Researcher: The starting design is an antibody Fv against an XRE family transcriptional regulator. How does it sit?

Target: MSIKAKTKGFIKIKGINLTSYATLKGTSKSNLHQKIIKDKIYLKDLVELCSEYNCRVSIIDNRTDKELVSYNEYDINPAMDPADKEQQ

Starting design: VH: EVQLVESGAEVKKPGASVKVSCKASGYNFAYIDIHWVRQAPGQRLEWMGWIKIRTGSAKYSQKFQDRVTITRDTSASTAYMELSSLRSEDTAIYYCAREKAPPRRPVGSSYNNSLLYWGQGTLVTVSS VL: QSALTQPASVSGSPGQSITISCTGTSSDIENIVTLSWFQQHPGKAPKLMLYDVSKATSGVSSRFSGSKSGNTASLTISGLQAEDEADYYCSSYTFTDELVFGGGTKLTVL

This is the structural model for those sequences.
Amino acid sequence: MSIKAKTKGFIKIKGINLTSYATLKGTSKSNLHQKIIKDKIYLKDLVELCSEYNCRVSIIDNRTDKELVSYNEYDINPAMDPADKEQQ
Amino acid sequence: EVQLVESGAEVKKPGASVKVSCKASGYNFAYIDIHWVRQAPGQRLEWMGWIKIRTGSAKYSQKFQDRVTITRDTSASTAYMELSSLRSEDTAIYYCAREKAPPRRPVGSSYNNSLLYWGQGTLVTVSS
Amino acid sequence: QSALTQPASVSGSPGQSITISCTGTSSDIENIVTLSWFQQHPGKAPKLMLYDVSKATSGVSSRFSGSKSGNTASLTISGLQAEDEADYYCSSYTFTDELVFGGGTKLTVL
Repeated sequence: MSIKAKTKGFIKIKGINLTSYATLKGTSKSNLHQKIIKDKIYLKDLVELCSEYNCRVSIIDNRTDKELVSYNEYDINPAMDPADKEQQ
Repeated sequence: EVQLVESGAEVKKPGASVKVSCKASGYNFAYIDIHWVRQAPGQRLEWMGWIKIRTGSAKYSQKFQDRVTITRDTSASTAYMELSSLRSEDTAIYYCAREKAPPRRPVGSSYNNSLLYWGQGTLVTVSS
Repeated sequence: QSALTQPASVSGSPGQSITISCTGTSSDIENIVTLSWFQQHPGKAPKLMLYDVSKATSGVSSRFSGSKSGNTASLTISGLQAEDEADYYCSSYTFTDELVFGGGTKLTVL
């Protein structure tokens, strides 16, 4: 199963409306779909998509099954003022 | 300390609309989503929807999606729920509630978005 | 229909232990890993008691514990006290980010 097939599978599982998400991102459904099929979804794009739909992107150690790090949309824009952003 | 303070009780006639406000304090309002939950007298809790404050994107319960609009004003640290075409069965207490803060570090796996903080509730009475 | 099923009522005497069940009935919530428990006294907003099945909210007595087996979660209250008399709701999310509440259970302390 390819990366684009897994991305489409995620979209289906979460019930994501691509037209609605494209509008939120200031683009068209067609443009967003082209990014998926042309493998132009970068880590930032995936984190933003996942975060909008209450998911995160995680790196998990195969030997210990421990989550080492996870990313959400607040990690992309450090100028944001999150609830616990003191003492960076 | 986190607080959610809702607007005062309302009395409405059938066919009208109501807009309830939820003013948040004690945290960065833009960071954490707000839900709206109602409870008619003697009835169960009913989820109405949530809003992602950062983006303004909202999701609604299928039961209410034709009549509910959830919005926010980030500069006022306030979320809003508007319910239109009111009927007598819409008489209820309307709560806003905030999710638990997401973890800053991957020290646990809990991104559980349970409703940790609740407003005091707003009684909306719909009577002819 | 997606639903969380709770018994309508449960009763117990002071000092006893009681258990309230919450059973998922659809594939969207069949794996109840996000399950929470709320306590609600009359005229008050709900209070989050447990989240992630078994994790206690800060300040919640250790008398409240949670567990799960398959699609059924359980809230257990040990050392039952008069102030535990309230309505109790379970809740969980669907994969499409909808929050679902159980029908509620009235706990009576006799």

Modeller: All structures and outcomes here are computed, not measured. Numbering runs sequentially along each chain; antibody residues are marked VH or VL, and the rest are the target's. CDR-H2 covers Glu52, CDR-H1 and CDR-H3 meet the tail around Pro82, and CDR-L3 holds Lys14 and Asn54.

Researcher: VH Asn28 has no steady target contact. Would VH Asn28→Thr be expected to raise or lower binding?

Modeller: Neither, most likely. Threonine finds no lasting partner either, so the starting design remains the current lead.

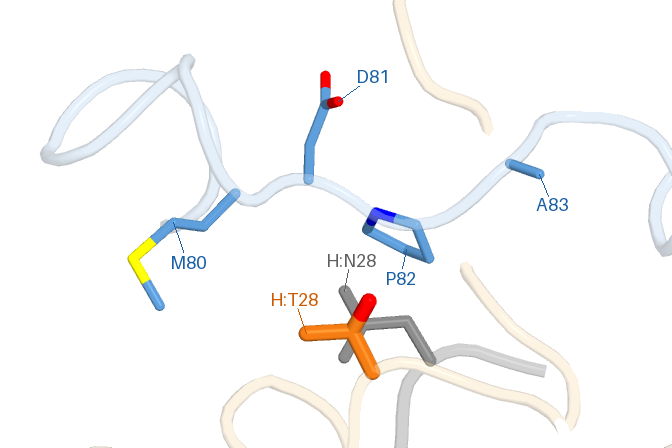
VH Asn28→Thr near Asp81 and Pro82, with the old side chain gray, the new one orange and target residues blue. These views use one predicted model apiece and draw its polar contacts as dashes; the description keeps to bonds found in a majority of the models.

Researcher: VH Tyr31 packs against Pro82 and makes a backbone hydrogen bond to Tyr74; VH Ser57 hydrogen-bonds to Glu52. Do VH Tyr31→Asn and VH Ser57→Ala strengthen or weaken binding?

Modeller: They are predicted to weaken it greatly, leaving no reliable pose. Losing the ring, the serine hydroxyl or both could be responsible.

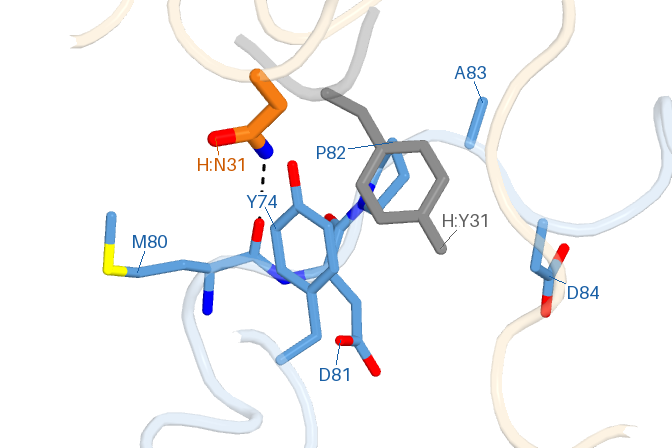
VH Tyr31→Asn beside Tyr74, Met80 and Pro82.

Researcher: Take VH Ser57→His, at that Glu52 bond, with VL Thr34→Gly, which has no steady contact. Favourable or unfavourable?

Modeller: Favourable, by prediction, and this becomes the current lead. Histidine keeps the Glu52 bond and packs against Leu24, Glu52 and Tyr53. A polar ring plausibly fills that spot better, though the glycine, still without contacts, may contribute.

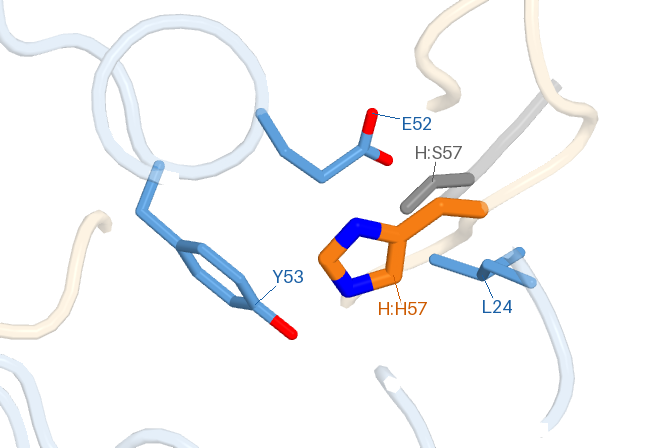
VH Ser57→His with Leu24, Glu52 and Tyr53.

Researcher: In the current lead, VH Arg98 forms a salt bridge with Asp84 and VH Pro106 rests on Ser70. Are VH Arg98→Tyr and VH Pro106→Lys worth keeping?

Modeller: No, predicted binding declines. Tyrosine loses the bridge, lysine only grazes Ser70, and the pose shifts. VH Arg104 picks up Asp84, but VH Tyr111 loses its Asn72 bond. Either lost charge or lost loop stiffness could matter.

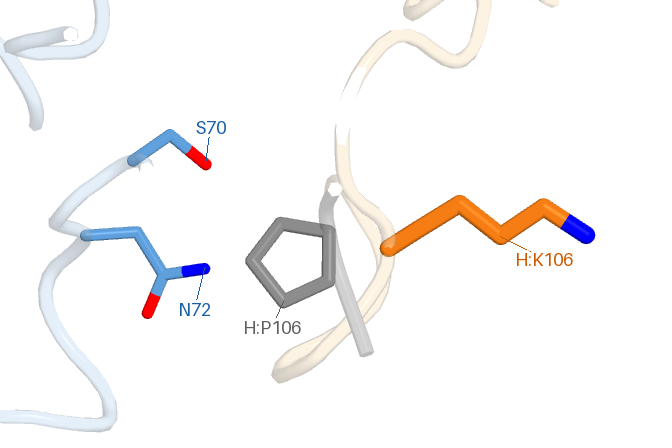
VH Pro106→Lys near Ser70 and Asn72.

Researcher: VH Tyr27 brushes Ala83. Would VH Tyr27→Met with VH Pro106→Leu, at the Ser70 contact, raise or lower binding?

Modeller: Lower it, most likely. Methionine skims Asp81 and leucine gains a backbone bond with Ser70, but packing on Val69, Met80 and Lys14 is lost elsewhere. Proline may help shape the loop, though it never changes alone.

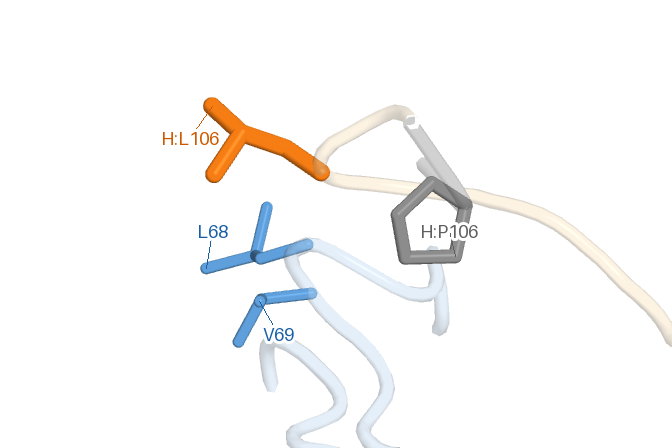
VH Pro106→Leu near Leu68 and Val69, with the old binder laid onto the new pose.

Researcher: VH Pro103 only lightly touches Asn72 and Tyr74. Does VH Pro103→Gly strengthen or weaken binding?

Modeller: It is predicted to weaken it. The pose moves, glycine grazes Ala83, and VH Val107 leaves Val69. Proline's rigid backbone probably positions its neighbours.

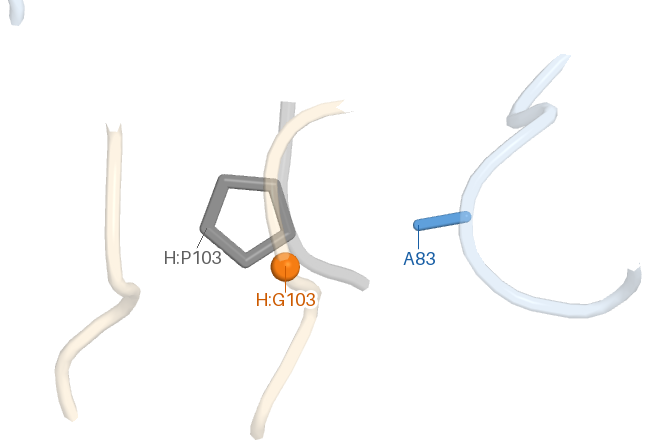
VH Pro103→Gly near Ala83.

Researcher: VH Thr55 hydrogen-bonds to Glu52 and packs against it; VH Arg104 pairs with Asp81 and lies against Pro82. Are VH Thr55→Gly and VH Arg104→Lys favourable?

Modeller: Unfavourable, as modelled. Lysine keeps both contacts and adds Tyr74 and Gln87. Glycine merely brushes Leu24, while Glu52 also loses its VH Arg54 salt bridge and VH His57 packing. That loosening may outweigh the gains along the tail.

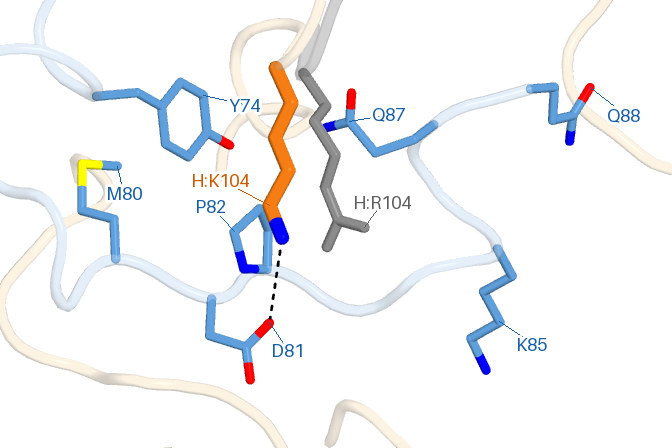
VH Arg104→Lys among Tyr74, Asp81, Pro82 and Gln87.

Researcher: Would VH Thr55→Ser and VH Arg98→Asp, at the Glu52 and Asp84 contacts, be worth adopting?

Modeller: No, computed binding falls. Serine keeps the hydrogen bond without the packing, aspartate finds no partner, and the shifted pose loses the VH Arg54 bridge to Glu52. An acid probably suits this acidic tail poorly, but the missing methyl may count too.

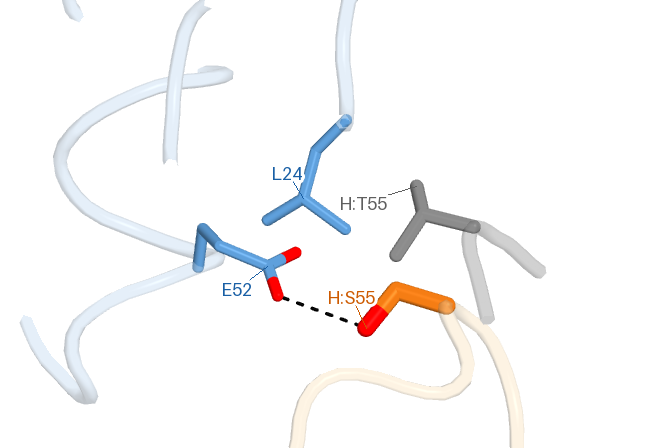
VH Thr55→Ser with Leu24 and Glu52.

Researcher: VH Tyr111 packs against Arg56 and hydrogen-bonds to Asn72; VL Phe95 bonds to Lys14 through its backbone. Would VH Tyr111→Phe with VL Phe95→Arg raise or lower binding?

Modeller: Lower it sharply, most likely; no trustworthy pose emerges. Phenylalanine lacks the hydroxyl for Asn72, and arginine brings positive charge near Lys14. Either could be costly.

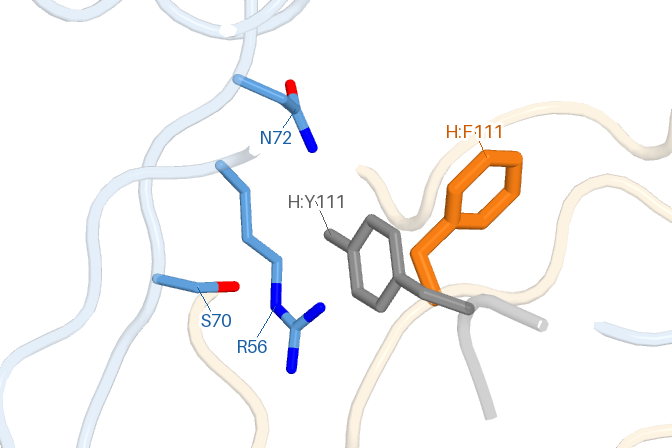
VH Tyr111→Phe near Arg56, Ser70 and Asn72.

Researcher: VL Thr96 packs against Lys14. Do VL Thr96→Ser and VH Tyr111→Asp, at the Arg56 and Asn72 contacts, strengthen or weaken binding?

Modeller: They are predicted to weaken it greatly. The pose shifts, serine hardly reaches Lys14, and aspartate makes no steady contact despite Arg56's opposite charge. Both replacements may simply be too small.

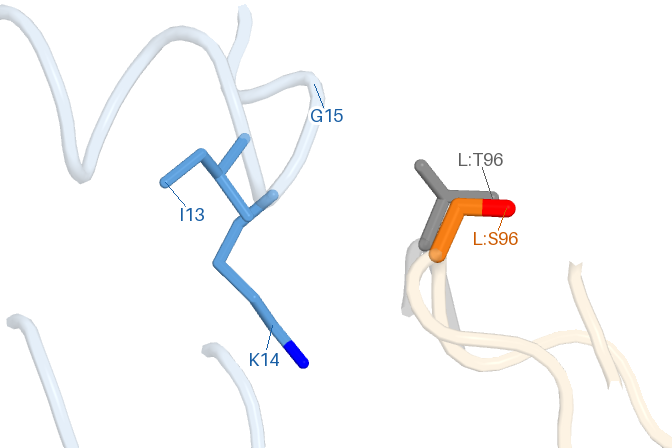
VL Thr96→Ser beside Ile13, Lys14 and Gly15.

Researcher: VH Ala101 nestles against Pro82 and Asp84, with a backbone bond to the latter. VL Asp97 pairs with Lys14 and both packs against and hydrogen-bonds to Asn54. Are VH Ala101→Thr and VL Asp97→Gln favourable?

Modeller: Strongly unfavourable in the prediction, with no dependable pose. Glutamine removes the charge facing Lys14, and branched threonine might crowd the tail; their effects cannot be separated.

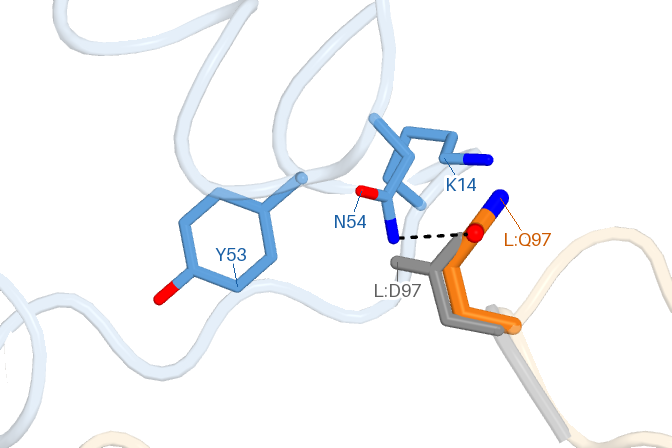
VL Asp97→Gln near Lys14, Tyr53 and Asn54.

Researcher: Is VL Phe95→Ile, at the backbone bond to Lys14, worth keeping?

Modeller: Yes, predicted binding improves, making this mutant the current lead. The bond is unchanged, so contacts don't explain the gain. A branched hydrophobic side chain may support the loop better.

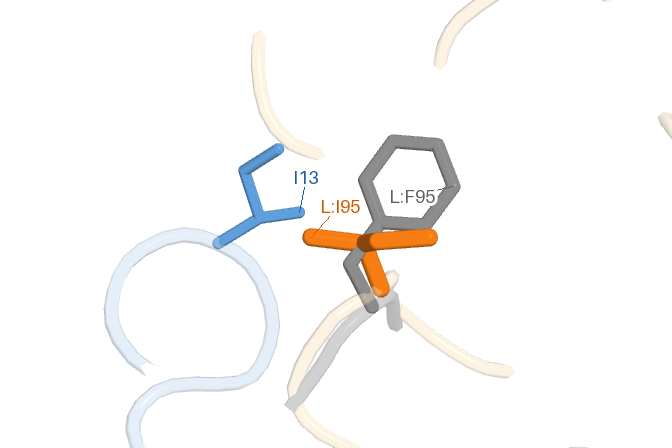
VL Phe95→Ile near Ile13.

Researcher: Would VH Thr55→Val and VL Ile95→Arg, at the Glu52 and Lys14 bonds, raise or lower binding?

Modeller: Lower it greatly, most likely, with no credible pose. Valine has threonine's shape but no hydroxyl for Glu52. Both mutants carrying VL Arg95 lose their pose, which casts suspicion on it without isolating it.

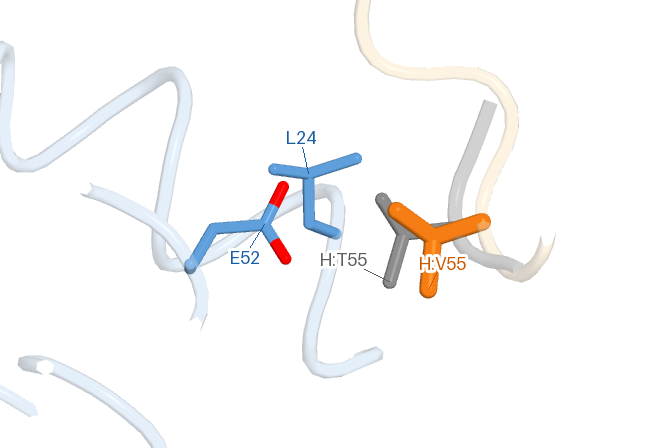
VH Thr55→Val near Leu24 and Glu52.

Researcher: VH Tyr31 now packs against Met80. Does VH Tyr31→His with VL Ile95→Ala, again at the Lys14 bond, strengthen or weaken binding?

Modeller: The pair is predicted to weaken it greatly. Yet histidine packs against Tyr74, Met80 and Asp81 and adds hydrogen bonds, while alanine keeps the Lys14 bond. The contacts don't account for the drop; lost hydrophobic bulk might.

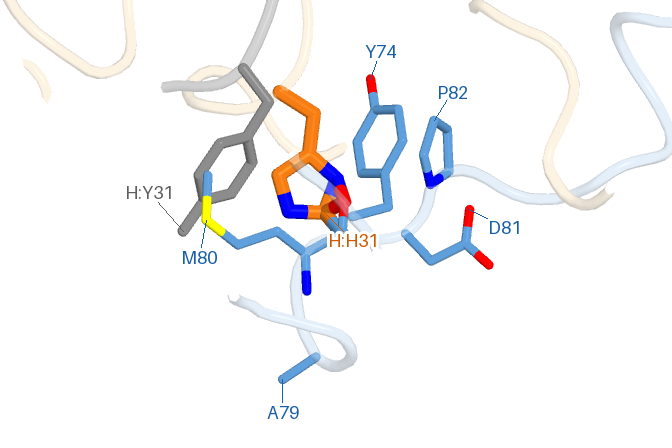
VH Tyr31→His among Tyr74, Met80, Asp81 and Pro82.

Researcher: Is VH Tyr111→Arg alone, at the Arg56 and Asn72 contacts, favourable or unfavourable?

Modeller: Unfavourable, as computed. Arginine holds neither contact. Since aspartate also finds no partner here, the site probably prefers tyrosine's ring and hydroxyl to either charge.

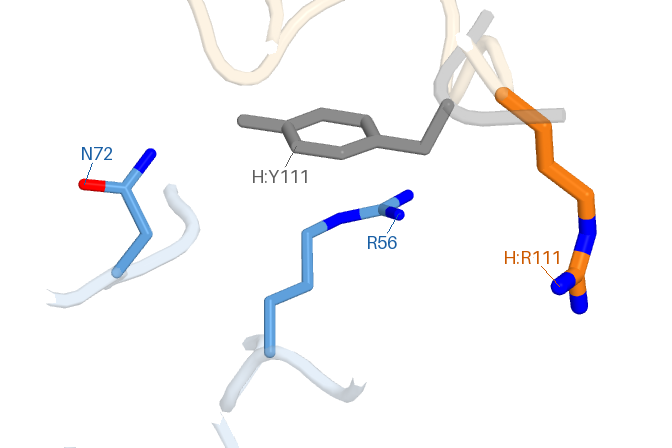
VH Tyr111→Arg near Arg56 and Asn72.

Researcher: Neither VH Lys100 nor VH Ser109 has a steady contact. Are VH Lys100→Arg and VH Ser109→Gly worth keeping?

Modeller: Yes, modelled binding improves, and both join the current lead. Arginine just reaches Gln87, and glycine brushes Arg56 and Glu67. Elsewhere, VH Asn28 now hydrogen-bonds to the backbone of Asp81 and Pro82 and packs against Pro82. The benefit may therefore be indirect, and neither mutation can take sole credit.

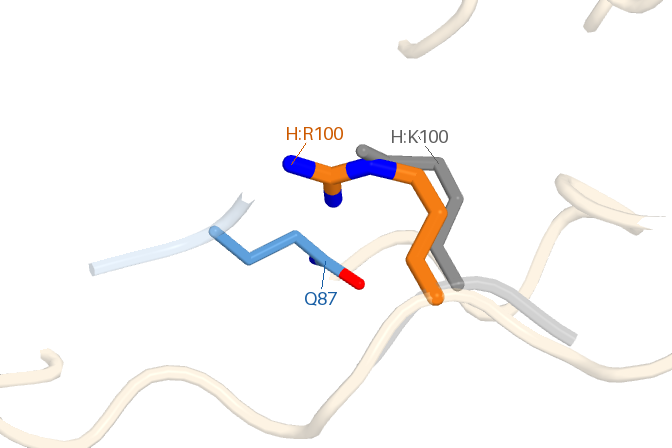
VH Lys100→Arg beside Gln87.

Researcher: Which design comes out best overall?

Modeller: That one, combining VH Ser57→His, VH Lys100→Arg, VH Ser109→Gly, VL Thr34→Gly and VL Phe95→Ile. It is predicted to bind far better than the starting design, with a confidently modelled interface.

Final design: VH: EVQLVESGAEVKKPGASVKVSCKASGYNFAYIDIHWVRQAPGQRLEWMGWIKIRTGHAKYSQKFQDRVTITRDTSASTAYMELSSLRSEDTAIYYCARERAPPRRPVGGSYNNSLLYWGQGTLVTVSS VL: QSALTQPASVSGSPGQSITISCTGTSSDIENIVGLSWFQQHPGKAPKLMLYDVSKATSGVSSRFSGSKSGNTASLTISGLQAEDEADYYCSSYTITDELVFGGGTKLTVL

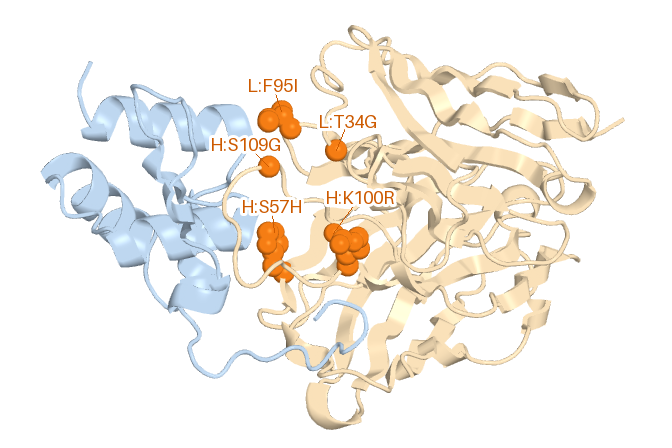
The whole final complex, with the target pale blue, the binder pale orange and side chains differing from the start as orange spheres.

Researcher: What does this target want from a binder?

Modeller: The predictions favour surrounding Glu52 with a positive charge at VH Arg54, a hydroxyl and methyl at VH Thr55, and a polar ring at VH His57. Along the tail, they favour VH Arg98 and VH Arg104 opposite Asp84 and Asp81, with VH Tyr31 and VH Asn28 against Pro82. VH Tyr111 spans Arg56 and Asn72, and VH Pro103 probably keeps CDR-H3 in shape. At Lys14, they favour acidic VL Asp97, packing from VL Thr96 and branched, hydrophobic VL Ile95.

They argue against glycine at VH 103 and charge at VH 111. Less certainly, because those mutations come in pairs, avoid arginine at VL 95, replacing VH Thr55, VH Tyr31 or VH Pro106, and removing the charges that face Lys14 and Asp84.